Designing a small binder for the ribonuclease R winged-helix domain

This site asks one binder to cover exposed greasy side chains, such as the target's M22, I31, V66 and L67, while accommodating the polar and charged groups between them. The target is a ribonuclease R winged-helix domain-containing protein, possibly just one domain of it. All structures and binding outcomes here are computed, not measured.

Target sequence: MGFKELLKEDQRLVILRSLHDMTGYEANESILDSCLDTYGHNISRDAVRTHLAWLEEQGFIEIRSVLDCQVAKLTGRGEDVATGQAVVPGVKRPRA

Starting binder: DLADEIAELFEEDDDSDEGLERGLELMAYFYRKHGIRMAARRLEQARRILRSPDSGEETPEIREFLRILRNNFKAIFRMIMRRERRRRREAQ

Predicted starting complex, target first:
């Protein structure tokens, strides 16, 4: 597994954990980009949208549009991955 | 202390227009002070929506947008405060 793939897996975990910390388990894409930046991941808005599409395909989040901004909401399966209750390929395993 | 004032506002679940506007104003200032420019710009956008002369009747979509942002900013505020505490410990 290459370094770029490890970064992507960490970025996905940051997104899921950030959503888990939100009241209502949801956040718009700009907020998630700011969360990623706080953890040292300075990625483009397009890269965030690519992660969100991937996470939705896996069933870890649901996406809807509010005022032309994507809002991601954590699913029960996504919560299991965010907390380490489930470990899946493509998302970094959280530490305690 | 500004951080304490923001923390107190987060303990009150005030959905009134005045409470929401005050909280957004304080958070925008706080985020600019701490260099979180993207979040501060989103806060300013929300403030302009609240002050729009066209908002005689609030649309459900606008209210939902603002509620989601308020909840998200609380989490970002907590992340910033954790980072500030780590920096202070490491700097001693």

Each step alters the working design, the best binder so far. Swapped residues are always the binder's, and their contact partners are the target's.

In helix 4, I68 rests on target E26 and V71, while N72 touches M22, A27 and I31 and hydrogen-bonds to the backbone of E26 and N28. Would I68→N/N72→F make the complex more or less stable?

Result: Less stable, by prediction, with no reliable pose. Phenylalanine cannot make the asparagine's hydrogen bonds, which may contribute.

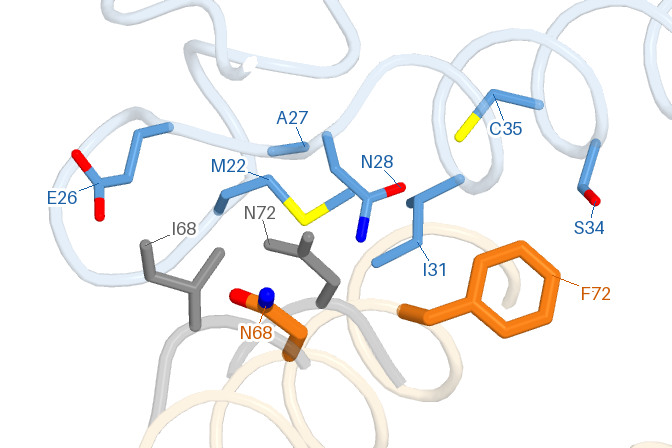
I68→N/N72→F near target M22, E26, N28 and I31, with old side chains gray, new ones orange and target residues blue. Here and below, any dashes link polar atoms that lie close in one sampled model; the text follows the consensus of the predictions, so the two can differ.

F65 lies against target V66 and L67, and A75 against M22. How does F65→Y/A75→V affect the favourability of binding?

Result: It is predicted to go down, and the binder's placement is uncertain. Both swaps add bulk, so crowding is possible.

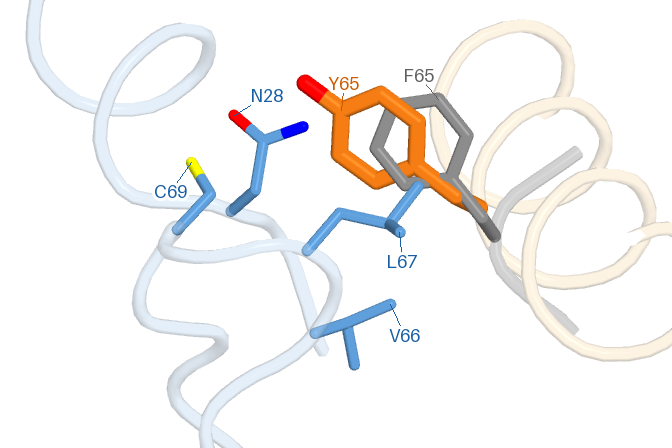
F65→Y beside target N28, V66, L67 and C69.

I76 contacts target I31 and C35. Would F65→Y/A75→V/I76→V bind less well than the working design?

Result: Yes, less well in the prediction, again without a trustworthy pose. Trimming position 76 does not rescue the other two swaps.

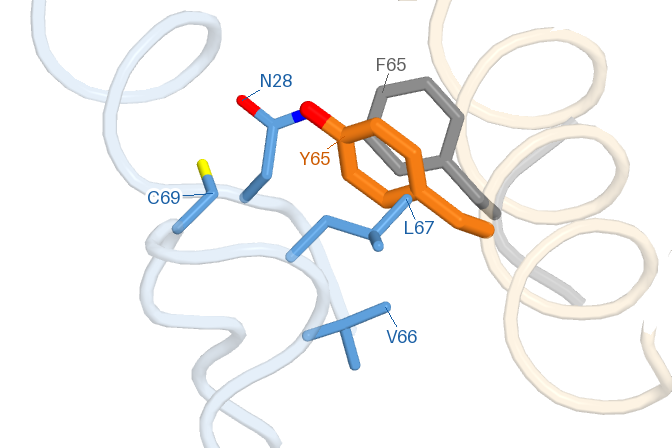
F65→Y with target V66, L67 and C69.

Also in helix 4, E61 touches target L67 and hydrogen-bonds to its backbone, while I62 has no steady partner. Before we order E61→R/I62→V, does it hurt binding?

Result: No, it is predicted to help, and both swaps are kept. R61 loses the hydrogen bond, but it and V62 both lie against target L67, and binder F65 reaches C69. Better coverage of this loop may explain the gain.

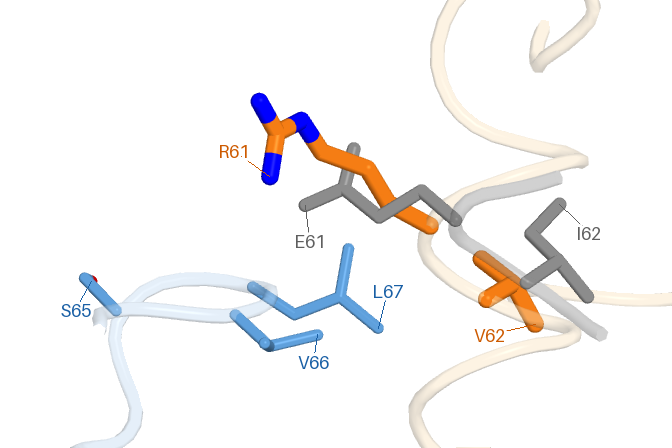
E61→R/I62→V beside target V66 and L67.

Q45 in helix 3 has no steady contact, and I76 now sits on target M22 and I31. Does Q45→R/I76→V leave binding unchanged?

Result: No, predicted binding goes up, and this becomes the working design. R45 has no steady partner yet, and V76 only grazes its neighbours. However, binder Y31 and I36 reach target I31 and S34, and binder R83 forms a salt bridge with D37, suggesting that the binder settles differently.

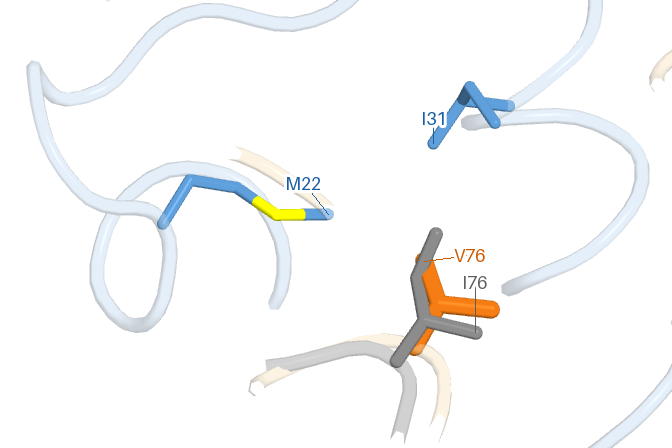
I76→V beside target M22 and I31.

V62 touches target L67, and F65 spans N28, V66, L67 and C69. Should we expect V62→A/F65→M to improve the binder?

Result: Yes, improvement is expected, and both swaps stay. A62 and M65 largely give up target L67, which binder I49 and R61 now cover. A smaller residue alongside a flexible methionine may let the loop nestle better.

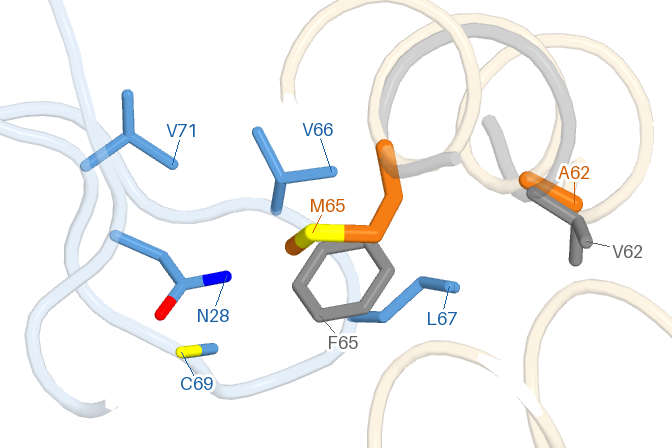
V62→A/F65→M near target N28, V66, L67 and C69.

M27 in helix 2 has no steady partner, loop residue I36 touches target S34, and I68 covers E26 and V71. Would M27→T/I36→A/I68→V make the complex more or less stable?

Result: Less stable, as modelled. T27 stays unengaged, A36 hardly reaches target S34, and V68 touches A27 instead of its former partners. The shorter side chains probably bury less surface.

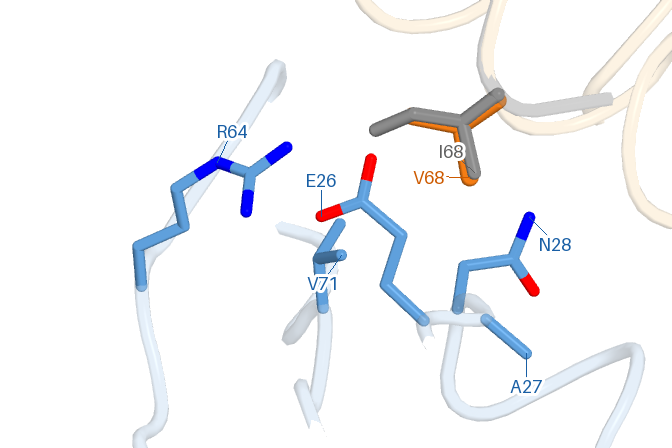
I68→V near target E26, A27 and V71.

A39 in helix 3 skims target S30 and I31, while I80 in helix 4 has no steady contact. How does A39→I/I80→L affect the favourability of binding?

Result: It goes down in the prediction. I39 packs against target S30 and I31, L80 brushes T38, and binder M65 trades N28 for L67. These contacts do not explain the decline.

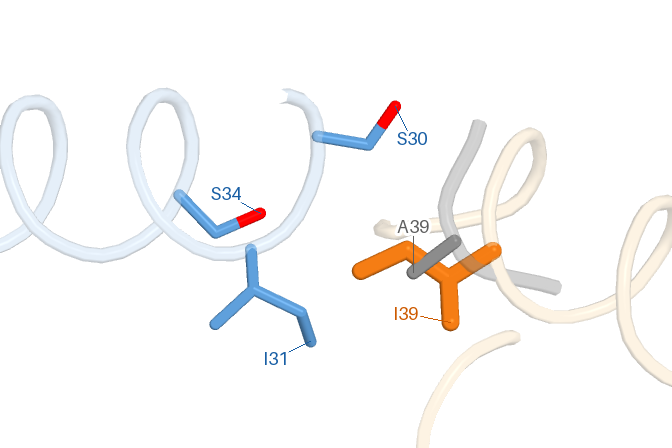
A39→I beside target S30, I31 and S34.

A62 grazes target L67, and A75 rests on M22. Would A62→L/A75→E bind less well than the working design?

Result: Yes, far less well by prediction. L62 meets target L67, but binder R45 loses the packing and backbone hydrogen bond it has by now established there. E75 hardly touches D21 and M22. Leucine may displace the arginine, and glutamate probably suits neither an acidic nor a greasy neighbour.

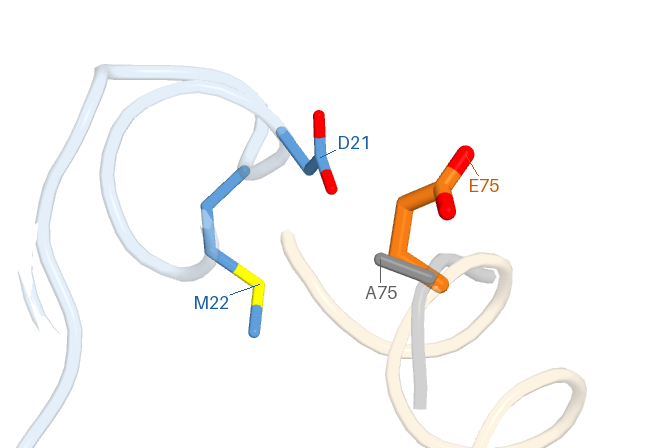
A75→E near target D21 and M22.

Y31 in helix 2 brushes target I31, L69 in helix 4 packs against it, and A62 skims L67. Before we order Y31→F/A62→M/L69→I, does it hurt binding?

Result: Yes, predicted binding suffers badly, and no dependable pose emerges. All three replacements are hydrophobic, so shape may matter more than greasiness.

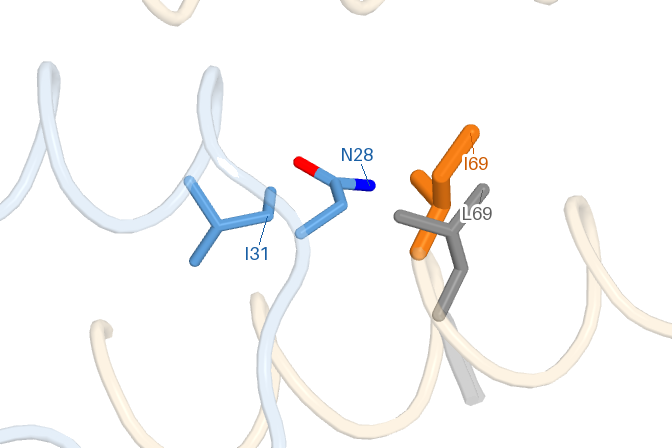
L69→I beside target N28 and I31.

M38 in helix 3 grazes target S30, N72 touches M22 and A27 and bonds to the E26 backbone, and M79 in helix 4 covers C35 and T38. Does M38→S/N72→Y/M79→V leave binding unchanged?

Result: No, predicted binding falls sharply, with the pose unresolved. As in the first step, a ring at 72 accompanies a loss, perhaps by disrupting backbone bonding, though neither step isolates it.

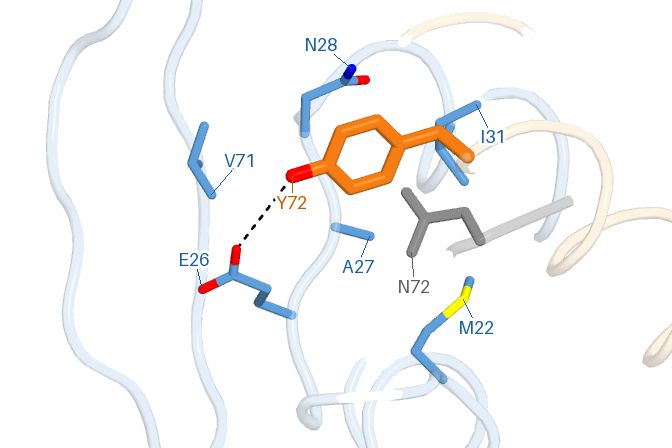
N72→Y among target M22, E26, A27 and I31.

In helix 3, A39 skims target S30 and I31, R42 touches C69 and lies near the target's positive R45, and L50 has no steady partner. Should we expect A39→I/R42→D/L50→A to improve the binder?

Result: Yes, improvement is expected, and all three carry forward. I39 packs against target S30 and I31, D42 hydrogen-bonds to N28 and S30, and A50 stays unengaged. Since I39 appeared earlier in a losing pair, replacing charge repulsion with hydrogen bonds at 42 is a plausible, unproven cause.

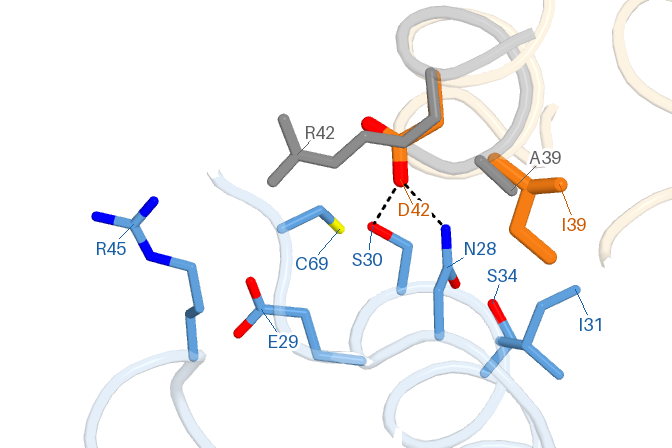
A39→I/R42→D near target N28, S30, I31 and R45.

A46 in helix 3 brushes target L67, and A75 rests on M22. Would A46→P/A75→Y make the complex more or less stable?

Result: Much less stable, by prediction. P46 meets target L67 and Y75 spreads over D21, M22 and C35. Binder D42 gains a salt bridge to target R45 but loses its bond to N28. Proline may distort the helix, or tyrosine may wedge the partners apart.

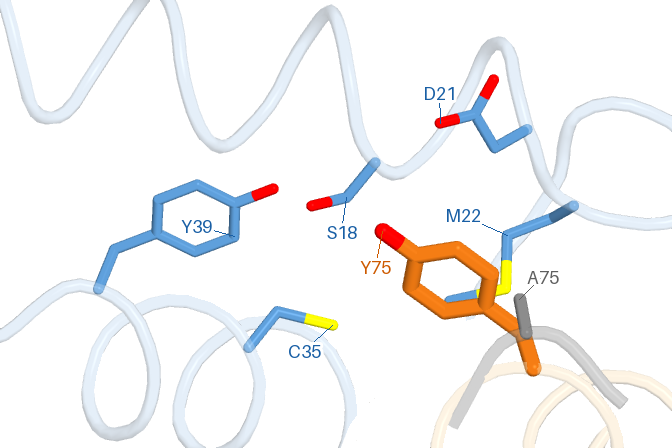
A75→Y near target D21, M22 and C35.

M38 grazes target S30, loop residue E57 has no steady partner, and M65 touches N28 and V66. How does M38→G/E57→A/M65→F affect the favourability of binding?

Result: It is predicted to drop steeply. G38 and A57 make no steady contact. F65 adds target L67 and C69, but binder R45 leaves L67 and D42 loses N28. The ring may displace its neighbours, and glycine may loosen helix 3.

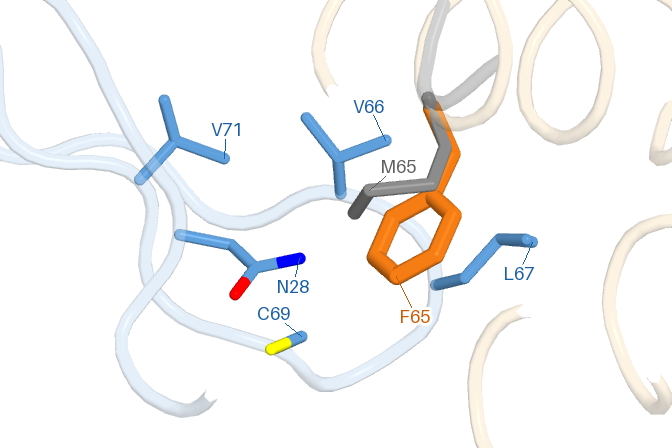
M65→F beside target N28, V66, L67 and C69.

Neither G23 in helix 2 nor E44 in helix 3 steadily touches the target. Would G23→Y/E44→R bind less well than the working design?

Result: Yes, far less well in the model. Neither new residue engages the target, so contacts offer no explanation; the binder's own fold may be disturbed.

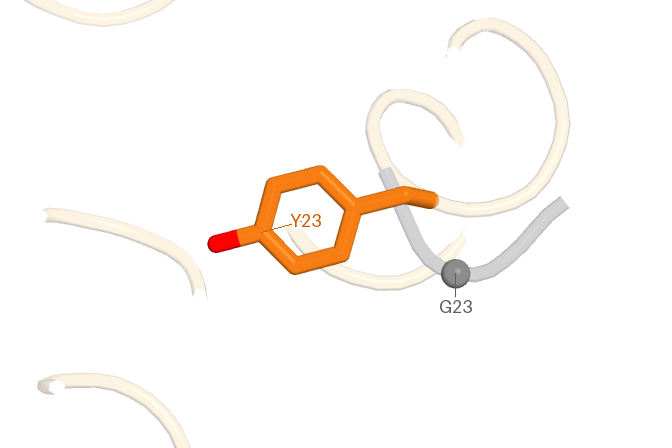
G23→Y, with no target residue close enough to draw.

R61 lies on target L67, and M65 on N28 and V66. Before we order R61→E/M65→Y, does it hurt binding?

Result: Yes, the predicted loss is large. E61 regains the L67 backbone bond, and both new residues touch target V66 and L67. However, binder I39 leaves S30 and I31, and D42 loses N28, suggesting that helix 3 is pushed out of place.

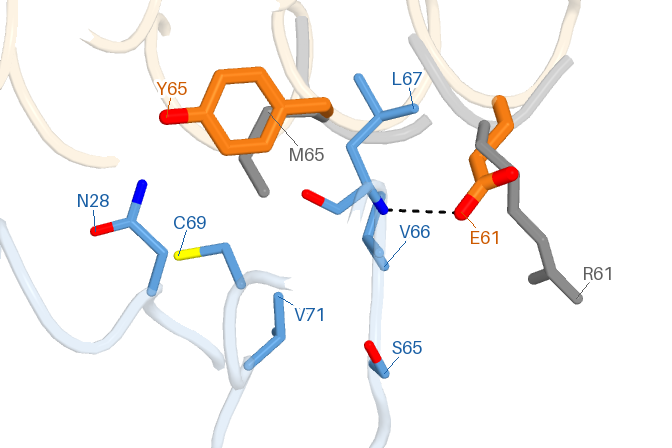
R61→E/M65→Y near target N28, V66 and L67.

L69 packs against target I31, and R83 in helix 4 against T38. Does L69→M/R83→G leave binding unchanged?

Result: No, predicted binding goes down. M69 only brushes target N28 and I31, G83 scarcely reaches T38, and binder D42 loses N28. Looser packing is a likely cause.

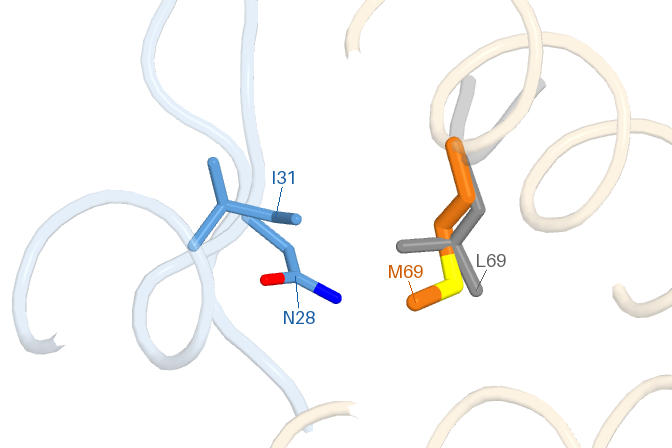
L69→M beside target N28 and I31.

Y29 in helix 2 has no steady partner, I68 covers target E26, A27 and V71, and N71 in helix 4 touches T23. Should we expect Y29→E/I68→V/N71→D to improve the binder?

Result: No, expect a steep decline, with no convincing pose. Reduced packing at 68 and added negative charge near the target's acidic E26 could both contribute.

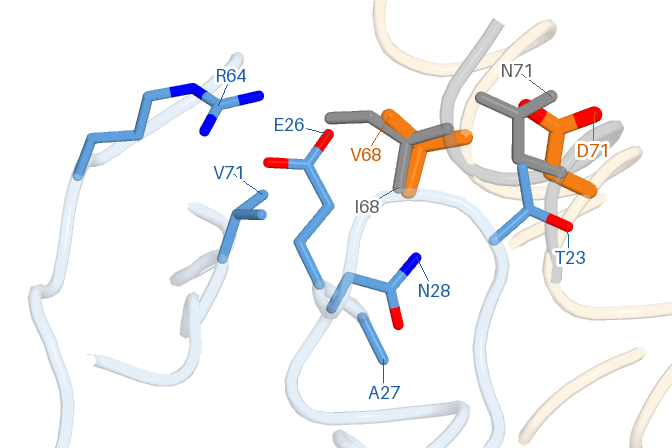
I68→V/N71→D near target T23, E26, A27 and V71.

A46 and helix 4's E58 both skim target L67, while L69 sits on I31. Would A46→V/E58→R/L69→K make the complex more or less stable?

Result: Far less stable by prediction, and the pose is uncertain. Burying a charged lysine against target I31 would probably be costly.

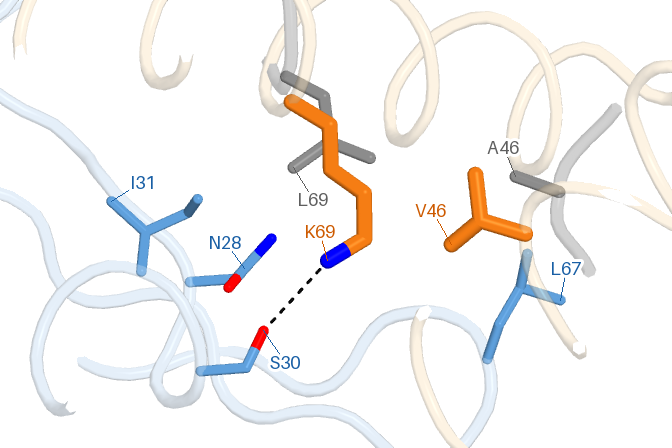
A46→V/L69→K near target I31 and L67.

The best design overall carries E61→R, Q45→R, I76→V, I62→A (by way of valine), F65→M, A39→I, R42→D and L50→A. Its modelled interface is confident, and it is predicted to bind far better than the start.

Final binder: DLADEIAELFEEDDDSDEGLERGLELMAYFYRKHGIRMIARDLERARRIARSPDSGEETPRAREMLRILRNNFKAVFRMIMRRERRRRREAQ

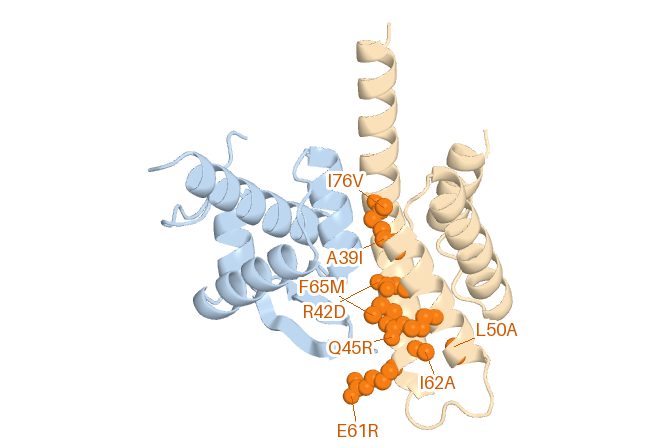
The whole final complex, with the target pale blue, the binder pale orange and side chains changed from the start as orange spheres.

What does this target want? The predictions favor hydrophobic cover from binder helices 3 and 4: I39, L69 and V76 on target I31, I68 over E26, A27 and V71, flexible M65 on N28 and V66, and M79 on C35 and T38. Binder R45, I49 and R61 surround target L67. Polar groups suit specific partners: binder D42 bonds to target N28 and S30, N72 to the E26 backbone and R45 to the L67 backbone, while E64 pairs with target R64.

The predictions also favor keeping binder positions 46, 62 and 75 small, and avoiding rings at 65 and 72, shorter residues at 68, replacements for L69 and a positive charge at 42. Because the swaps came in groups, each of these preferences is an inference.